The target is an acylphosphatase from Methanoregulaceae.

Target sequence: MKKVLVRVRGRVQGVGFRYFVRDAAMIHGVTGWVKNNPDGSVSVAASGEEGILRDFLQDLWAKDDPIIRVNAMHTEWHDADNPGEGFEIRR

Starting nanobody, numbered sequentially along the chain: QLQLVESGGGLVQAGGSMRLSCAASRNAFIRLAGWHRQAPGKQRELVAKIFGSTTGYADSVKGRFTISRDNTKNTVYLQMNSLKVEDTAVYYCAATVRGSGEDYWGQGTQVTVSS

Computed backbone of the complex, before any changes:
Amino acid sequence: MKKVLVRVRGRVQGVGFRYFVRDAAMIHGVTGWVKNNPDGSVSVAASGEEGILRDFLQDLWAKDDPIIRVNAMHTEWHDADNPGEGFEIRR
Amino acid sequence: QLQLVESGGGLVQAGGSMRLSCAASRNAFIRLAGWHRQAPGKQRELVAKIFGSTTGYADSVKGRFTISRDNTKNTVYLQMNSLKVEDTAVYYCAATVRGSGEDYWGQGTQVTVSS
């Protein structure tokens, strides 16, 4: 069981990216949250098995989305304690 | 309000095949989609789901059912092969769309598999 903390930069606010991340989390069965940051980036926390998390992270690039544009992603990996339930969009 | 419209259901013999379709009632980009089913007296269960190129299946249908989508028609499909009597249920399409945080559901289509 692993956890990732991710900071995503690009055209990622005001373009539905948090909904996109929630949908990606739901397909992979990862738990966590996503939120907008004041500097225009987006933070994502996700917990699950490492292989599942790596596939989830690949989807976050939103390669096929016509509006969302991810330019950079910084990822920190941690050992997970207990996963939460569900995946939420935070303020 | 956006509606999802299922089609393709009906009666089929065991061992047969059937393809269900799900389309949005107006132009909308389907993002996460899934098929669920509910047999009489049972709870609704997820059958298959798709997001981009990523798919997932219930164990009971792996290898027999294939979910796919056609972005040019904004349509999601469920190809059901090697059908069994226990596949008999009302099948529902569910989806999210770009620009909305809401889940949308279709009205359901009956699939009946006879022995």

All structures and binding effects described here were inferred by computation, and none was observed in an experiment.

## Mutant 1: R98G

R98G removed the side chain of Arg98 in the binder's CDR3, which had rested against the target's Pro66. The mutant came out behind the starting sequence in the prediction and was dropped. It could not be placed on the target with confidence. Glycine probably gave up the contact with the proline ring while also making the loop more flexible.

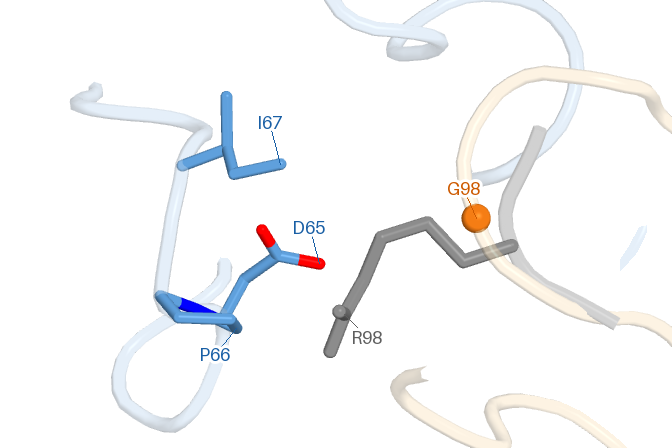
R98G beside target Asp65, Pro66 and Ile67, with the old side chain in gray, the new residue in orange and the target's residues in blue. In every panel, a dashed line is a polar contact in that particular model; only those that persist from model to model count as bonds in the text.

## Mutant 2: G101P

G101P put proline in place of CDR3's Gly101, whose backbone was hydrogen-bonded to the target's Arg22. It scored about level with the parent sequence, which was retained.

The proline lay against target Tyr19, and the hydrogen bond was gone. The binder's Arg31 also rearranged, trading its salt bridge with target Asp65 for one with Asp23, touching Tyr19 and approaching the like charge of Arg22. These gains and losses may have roughly cancelled.

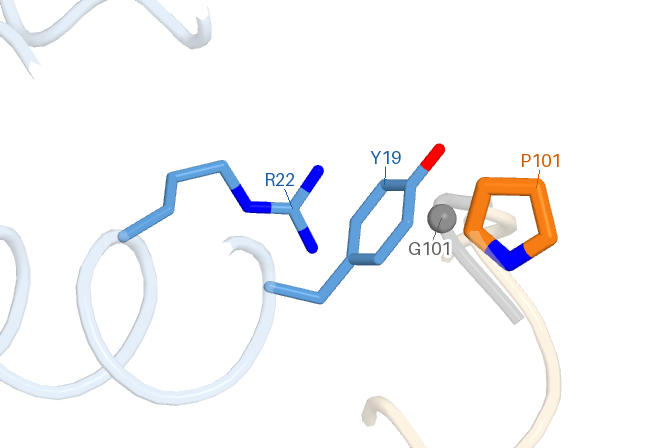
G101P with the target's Tyr19 and Arg22.

## Mutant 3: K49M

Lys49, in the binder's CDR2, donated a hydrogen bond to the backbone of target Met26 and leaned on Ile27. With K49M, the design scored below the parent sequence and was set aside. No reliable complex emerged. Methionine has much of lysine's length and nonpolar surface but cannot donate that bond, which suggests that the amino group mattered.

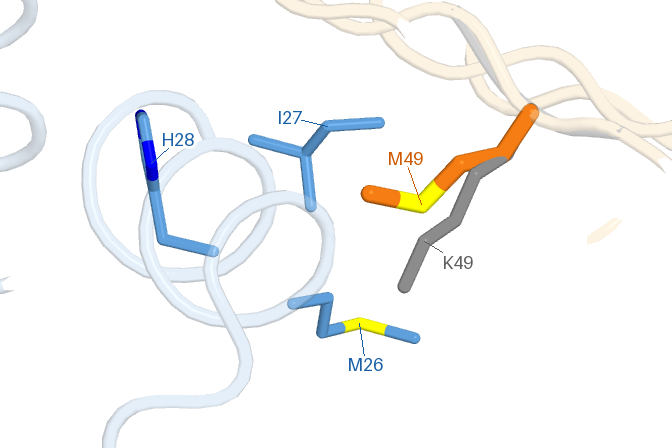
K49M laid onto the parent's pose, near target Met26, Ile27 and His28.

## Mutant 4: F51V+R98T+G101L

This mutant changed CDR2 and CDR3 together. The binder's Phe51 had sat among target Phe20, Asp23, Ala24, Ile27 and Asp59, while its Arg98 met Pro66 and its Gly101 backbone bonded to Arg22. The combination came out far behind in the prediction and was discarded.

Its position on the target was uncertain. Valine would be too small to cover the helical surface that the phenyl ring had occupied, but the loss cannot be assigned to any one mutation.

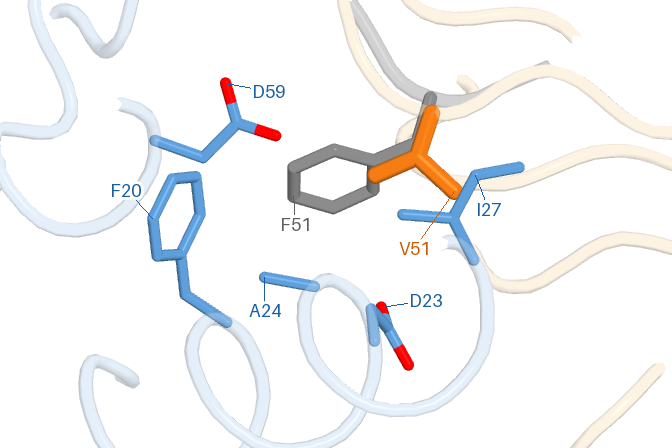
F51V superimposed on the parent's pose, among target Phe20, Asp23, Ala24, Ile27 and Asp59.

## Mutant 5: T54Q

T54Q lengthened Thr54, a CDR2 residue in contact with the target's Ile27. The mutant scored below the parent sequence and was not kept. The model gave no dependable arrangement to inspect, though a compact threonine may fit against this surface more easily than a long, flexible glutamine.

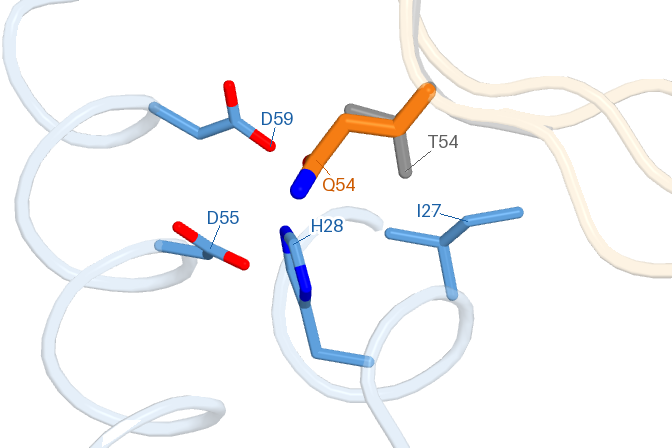
T54Q laid onto the parent's pose, with target Ile27, His28, Asp55 and Asp59.

## Mutant 6: R31Q

In CDR1, Arg31 lay against the target's Phe20 and Asp23 and formed a salt bridge with Asp65. R31Q replaced it with a shorter, neutral side chain. This mutant came out far ahead in the prediction and became the parent sequence.

Gln31 kept the contacts with Phe20 and Asp23 and added a hydrogen bond to Asp23. Meanwhile the binder's Arg98 took over the salt bridge to target Asp65, bonded to the backbone of Val15 and reached Ile67. The likely benefit was therefore twofold: glutamine suited the helix face, and removing one arginine let the other settle into the neighboring target loops.

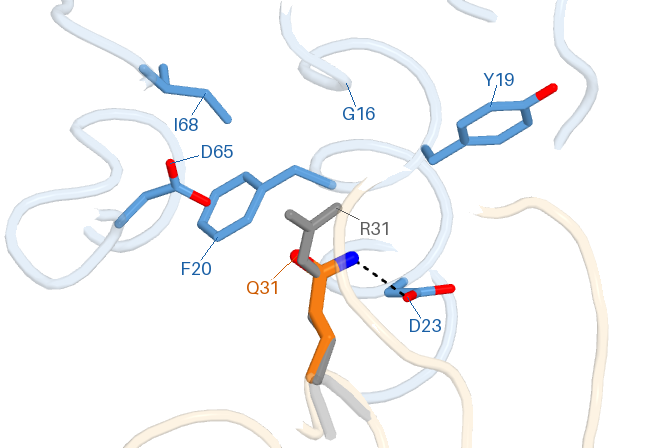
R31Q surrounded by target Gly16, Tyr19, Phe20, Asp23, Asp65 and Ile68.

## Mutant 7: G101P

G101P was now made in the Gln31 background, where the binder's Gly101 only grazed target Tyr19 and Arg22. It scored far below the parent sequence and was rejected. Proline again rested on Tyr19, so the contacts do not explain why a previously neutral mutation cost so much here.

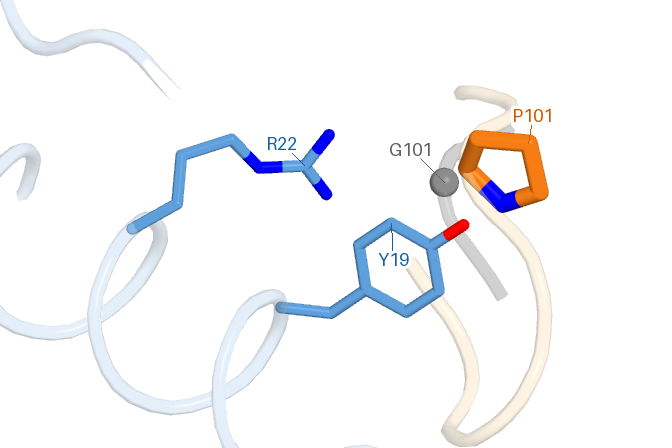
G101P in the Gln31 background, next to target Tyr19 and Arg22.

## Mutant 8: S100W

S100W placed a bulky indole at CDR3's Ser100, which had made only glancing contact with target Tyr19 and Arg22. The prediction put it far behind the parent sequence, so serine stayed. No convincing binding mode was found. Tryptophan may have crowded the edge of the interface or disturbed the loop that carries the binder's Arg98.

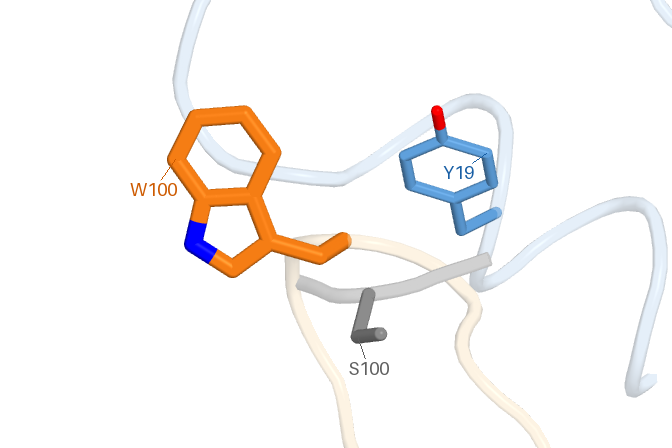
S100W overlaid on the parent's pose, beside target Tyr19.

## Mutant 9: L32H+R98H+G101E

Before these mutations, CDR1's Leu32 had covered target Asp23, Met26 and Ile27. In CDR3, Arg98 had engaged target Val15, Asp65, Pro66 and Ile67, and Gly101 had brushed Tyr19 and Arg22. The mutant scored far below the parent sequence and went no further.

The complex was too uncertain to read. Histidine is more polar than leucine and lacks arginine's reach and dependable charge, so either replacement could have hurt, as could the added glutamate.

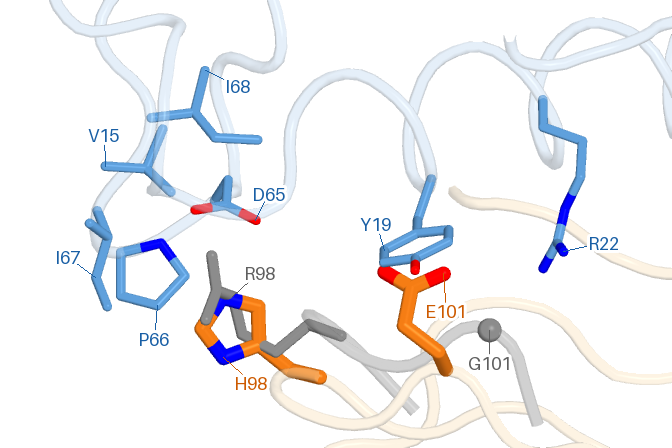
R98H+G101E laid onto the parent's pose, with target Val15, Tyr19, Arg22 and Asp65 through Ile68.

## Mutant 10: I50D

I50D introduced a carboxylate at CDR2's Ile50, which scarcely reached the target's Ile27. It came out far behind in the prediction and was dropped. There was no well-defined docking, and so slight a contact hardly accounts for the loss. Isoleucine may instead support the nanobody's own structure, holding the adjacent Lys49 and Phe51 in place.

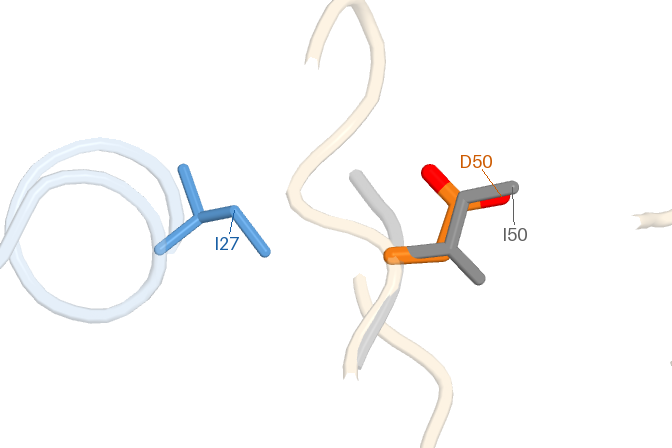
I50D superimposed on the parent's pose, near target Ile27.

## Mutant 11: Q31Y+L32A+R98T

These mutations replaced the binder's Gln31, which met target Phe20 and Asp23; its Leu32, which lay over Asp23, Met26 and Ile27; and its Arg98, which held Val15 and the Asp65 loop. Together they scored far below the parent sequence, and none was kept.

The model could not settle on a placement. Contacts with the helix and the loops were probably weakened at once, although the separate contributions cannot be resolved.

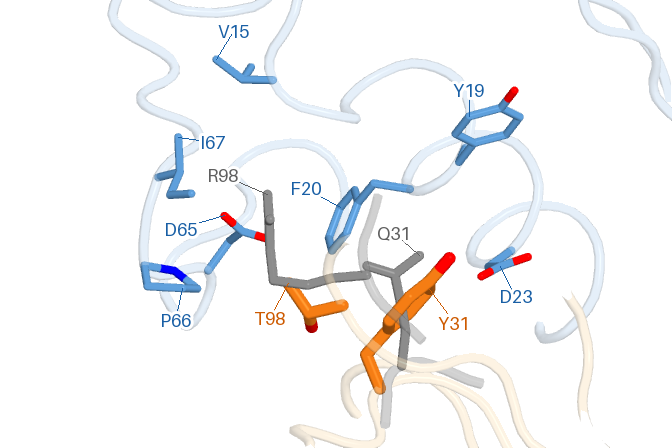
Q31Y+R98T overlaid on the parent's pose, with target Val15, Tyr19, Phe20, Asp23 and Asp65 through Ile67.

## Mutant 12: Q31I+K49E+T55P

Of the binder residues changed here, Gln31 had hydrogen-bonded to target Asp23 and Lys49 to the backbone of Met26, while CDR2's Thr55 had no lasting target contact. The mutant came out far behind, leaving the parent sequence unchanged.

No trustworthy complex was predicted. Neither the isoleucine nor the glutamate side chain can donate the original hydrogen bond, and proline could have distorted CDR2. Any or all of these effects may have contributed.

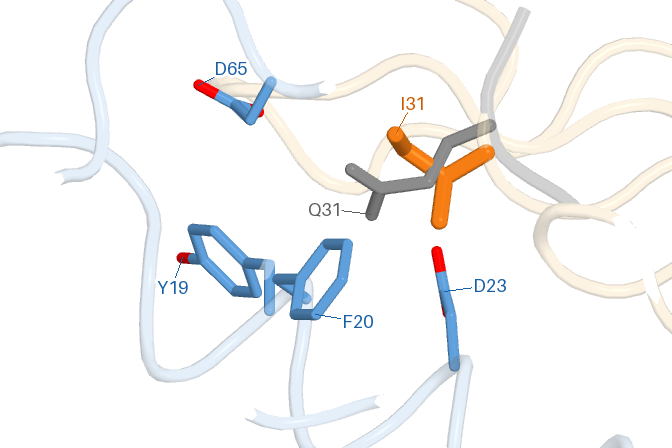
Q31I laid onto the parent's pose, among target Tyr19, Phe20, Asp23 and Asp65.

## Mutant 13: G56K

G56K added a long side chain at CDR2's Gly56, which had made no consistent contact with the target. The mutant scored above the parent sequence and took its place.

Lys56 reached target Ile27, joining the binder's Leu32, Lys49, Phe51 and Thr54 around that residue. Its methylene groups probably helped bury the hydrophobic isoleucine. No salt bridge appeared, so added packing is the simplest reading.

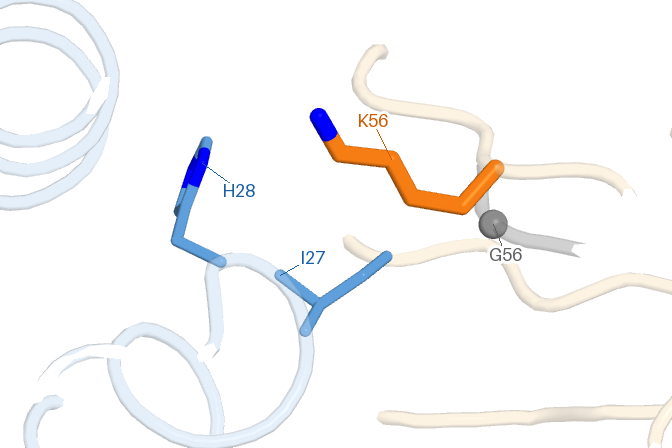
G56K beside target Ile27 and His28.

## Mutant 14: F29I+I30L+S100E

This mutant altered CDR1's Phe29, which rested on target Pro66, and Ile30, which had no stable target contact, along with CDR3's Ser100, at the fringe of target Tyr19 and Arg22. It came out ahead in the prediction, and all three mutations were carried forward.

The contacts hardly changed and do not explain the gain: Ile29 still met Pro66, Leu30 remained unengaged, and Glu100 only skimmed the target. A long-range attraction between Glu100 and target Arg22 is conceivable, but none of these mutations was tested alone.

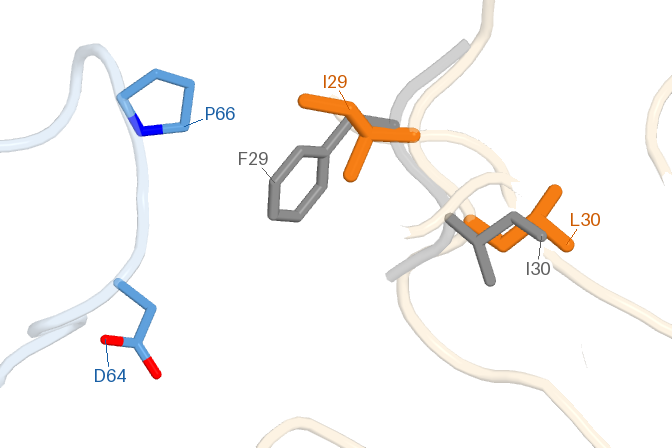
F29I+I30L near target Asp64 and Pro66.

## Mutant 15: F51R

F51R exchanged the binder's Phe51, nestled among target Phe20, Asp23, Ala24, Ile27 and Asp59, for arginine. The result scored far below the parent sequence and was discarded.

The nanobody no longer had a clear position on the target. The nearby aspartates might seem to invite a positive charge, but Phe20, Ala24 and Ile27 form a nonpolar patch that an aromatic ring probably fills much better.

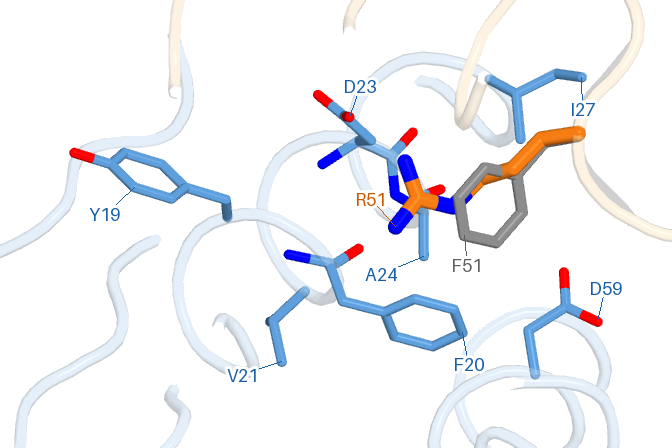
F51R superimposed on the parent's pose, with target residues including Phe20, Asp23, Ala24, Ile27 and Asp59.

## Mutant 16: Q31Y

Q31Y, this time alone, replaced the CDR1 glutamine that touched target Phe20 and hydrogen-bonded to Asp23. The mutant came out far behind in the prediction, and Gln31 was retained.

Tyr31 still contacted Phe20, but it lost Asp23 and bonded to Asp65 instead. Like the original Arg31, it thus engaged the aspartate that partnered the binder's Arg98 in the parent sequence. Position 31 seems better served by a smaller, neutral donor directed at Asp23.

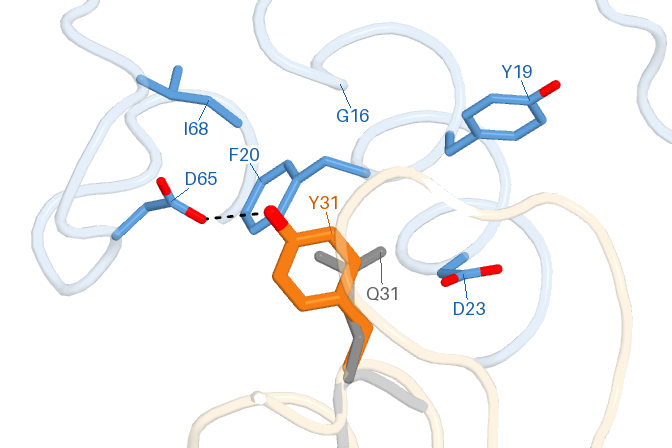
Q31Y among target Gly16, Tyr19, Phe20, Asp23, Asp65 and Ile68.

## Mutant 17: G101R

G101R gave a long, charged side chain to the binder's Gly101, whose backbone in this parent sequence was hydrogen-bonded to target Arg22. The two designs scored about the same, and glycine stayed. Arg101 preserved the backbone bond and lay against target Tyr19. Any benefit from that contact may have been offset by the cost of ordering a flexible side chain.

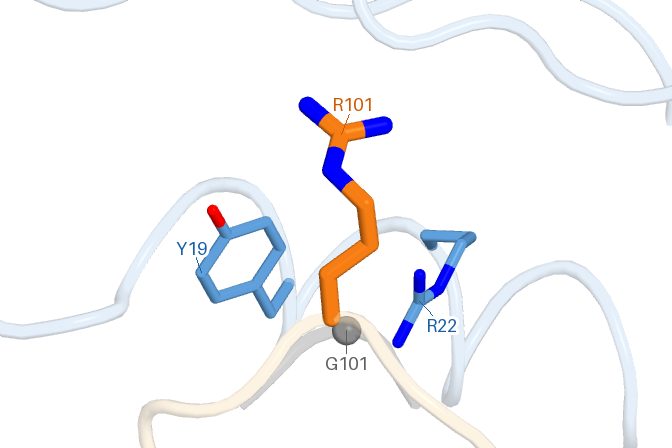
G101R with target Tyr19 and Arg22.

## Mutant 18: G101P

G101P was made in the same parent sequence, again replacing the glycine whose backbone bonded to target Arg22. It came out roughly even in the prediction and was not adopted. Proline touched target Tyr19 and here kept the hydrogen bond as well. As with arginine, reaching Tyr19 apparently brought no net gain.

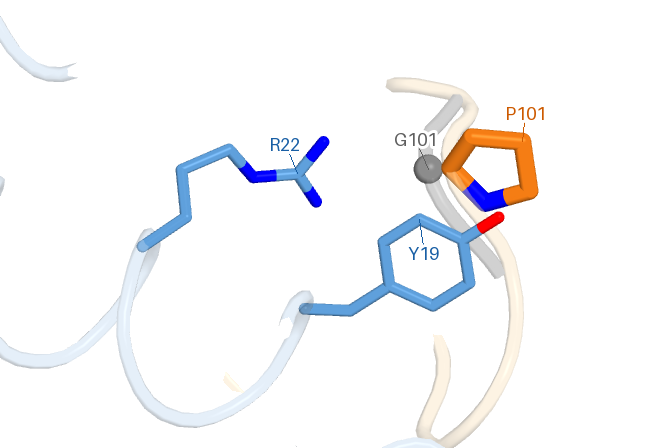
G101P alongside the target's Tyr19 and Arg22.

## The final design

The best design was mutant 14, which carried F29I+I30L+R31Q+G56K+S100E relative to the start. It scored far above the starting nanobody, and its interface was predicted with confidence.

Final sequence: QLQLVESGGGLVQAGGSMRLSCAASRNAILQLAGWHRQAPGKQRELVAKIFGSTTKYADSVKGRFTISRDNTKNTVYLQMNSLKVEDTAVYYCAATVRGEGEDYWGQGTQVTVSS

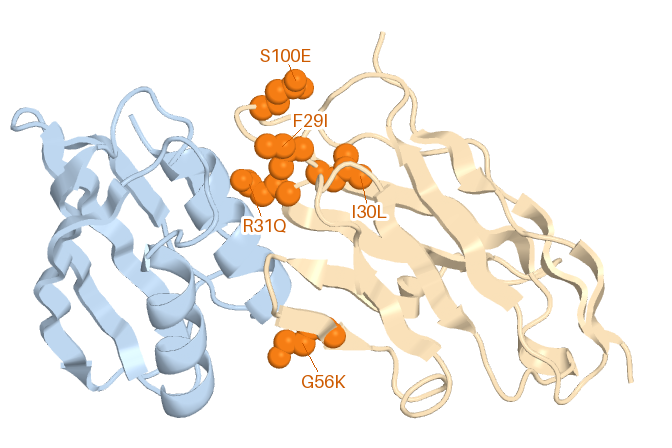
The whole final complex, with the target in pale blue, the binder in pale orange and the side chains that differ from the start as orange spheres.

## What this target wants from a binder

The predictions favored nonpolar cover for the target's helix from Phe20 to Ile27. The binder supplied it through an aromatic ring at position 51 and leucine at 32, with a compact Thr54 and the long chain of Lys56 closing around target Ile27. In the final model, Thr54 also touched target His28 and hydrogen-bonded to Asp59.

Around that patch, they favored well-placed hydrogen-bond donors: binder Gln31 and Thr96 for target Asp23, and Lys49 for the backbone of Met26. A neutral glutamine at 31 gave the largest predicted gain, probably in part by leaving target Asp65 to the binder's Arg98, which also engaged Val15, Pro66 and Ile67. Binder Ile29 on target Pro66, framework Lys73 bonded to the backbone of target Asp64, and the Gly101 backbone bonded to target Arg22 completed the interface.

The predictions argued against arginine at binder position 51, arginine or tyrosine at 31, removing the Arg98 side chain or the Lys49 amino group, and lengthening Thr54 to glutamine. Positions with little target contact were not necessarily free to change, since aspartate at 50 and tryptophan at 100 both fell far behind. At 101 nothing tried improved on glycine, and proline ranged from neutral to very costly depending on the rest of the sequence.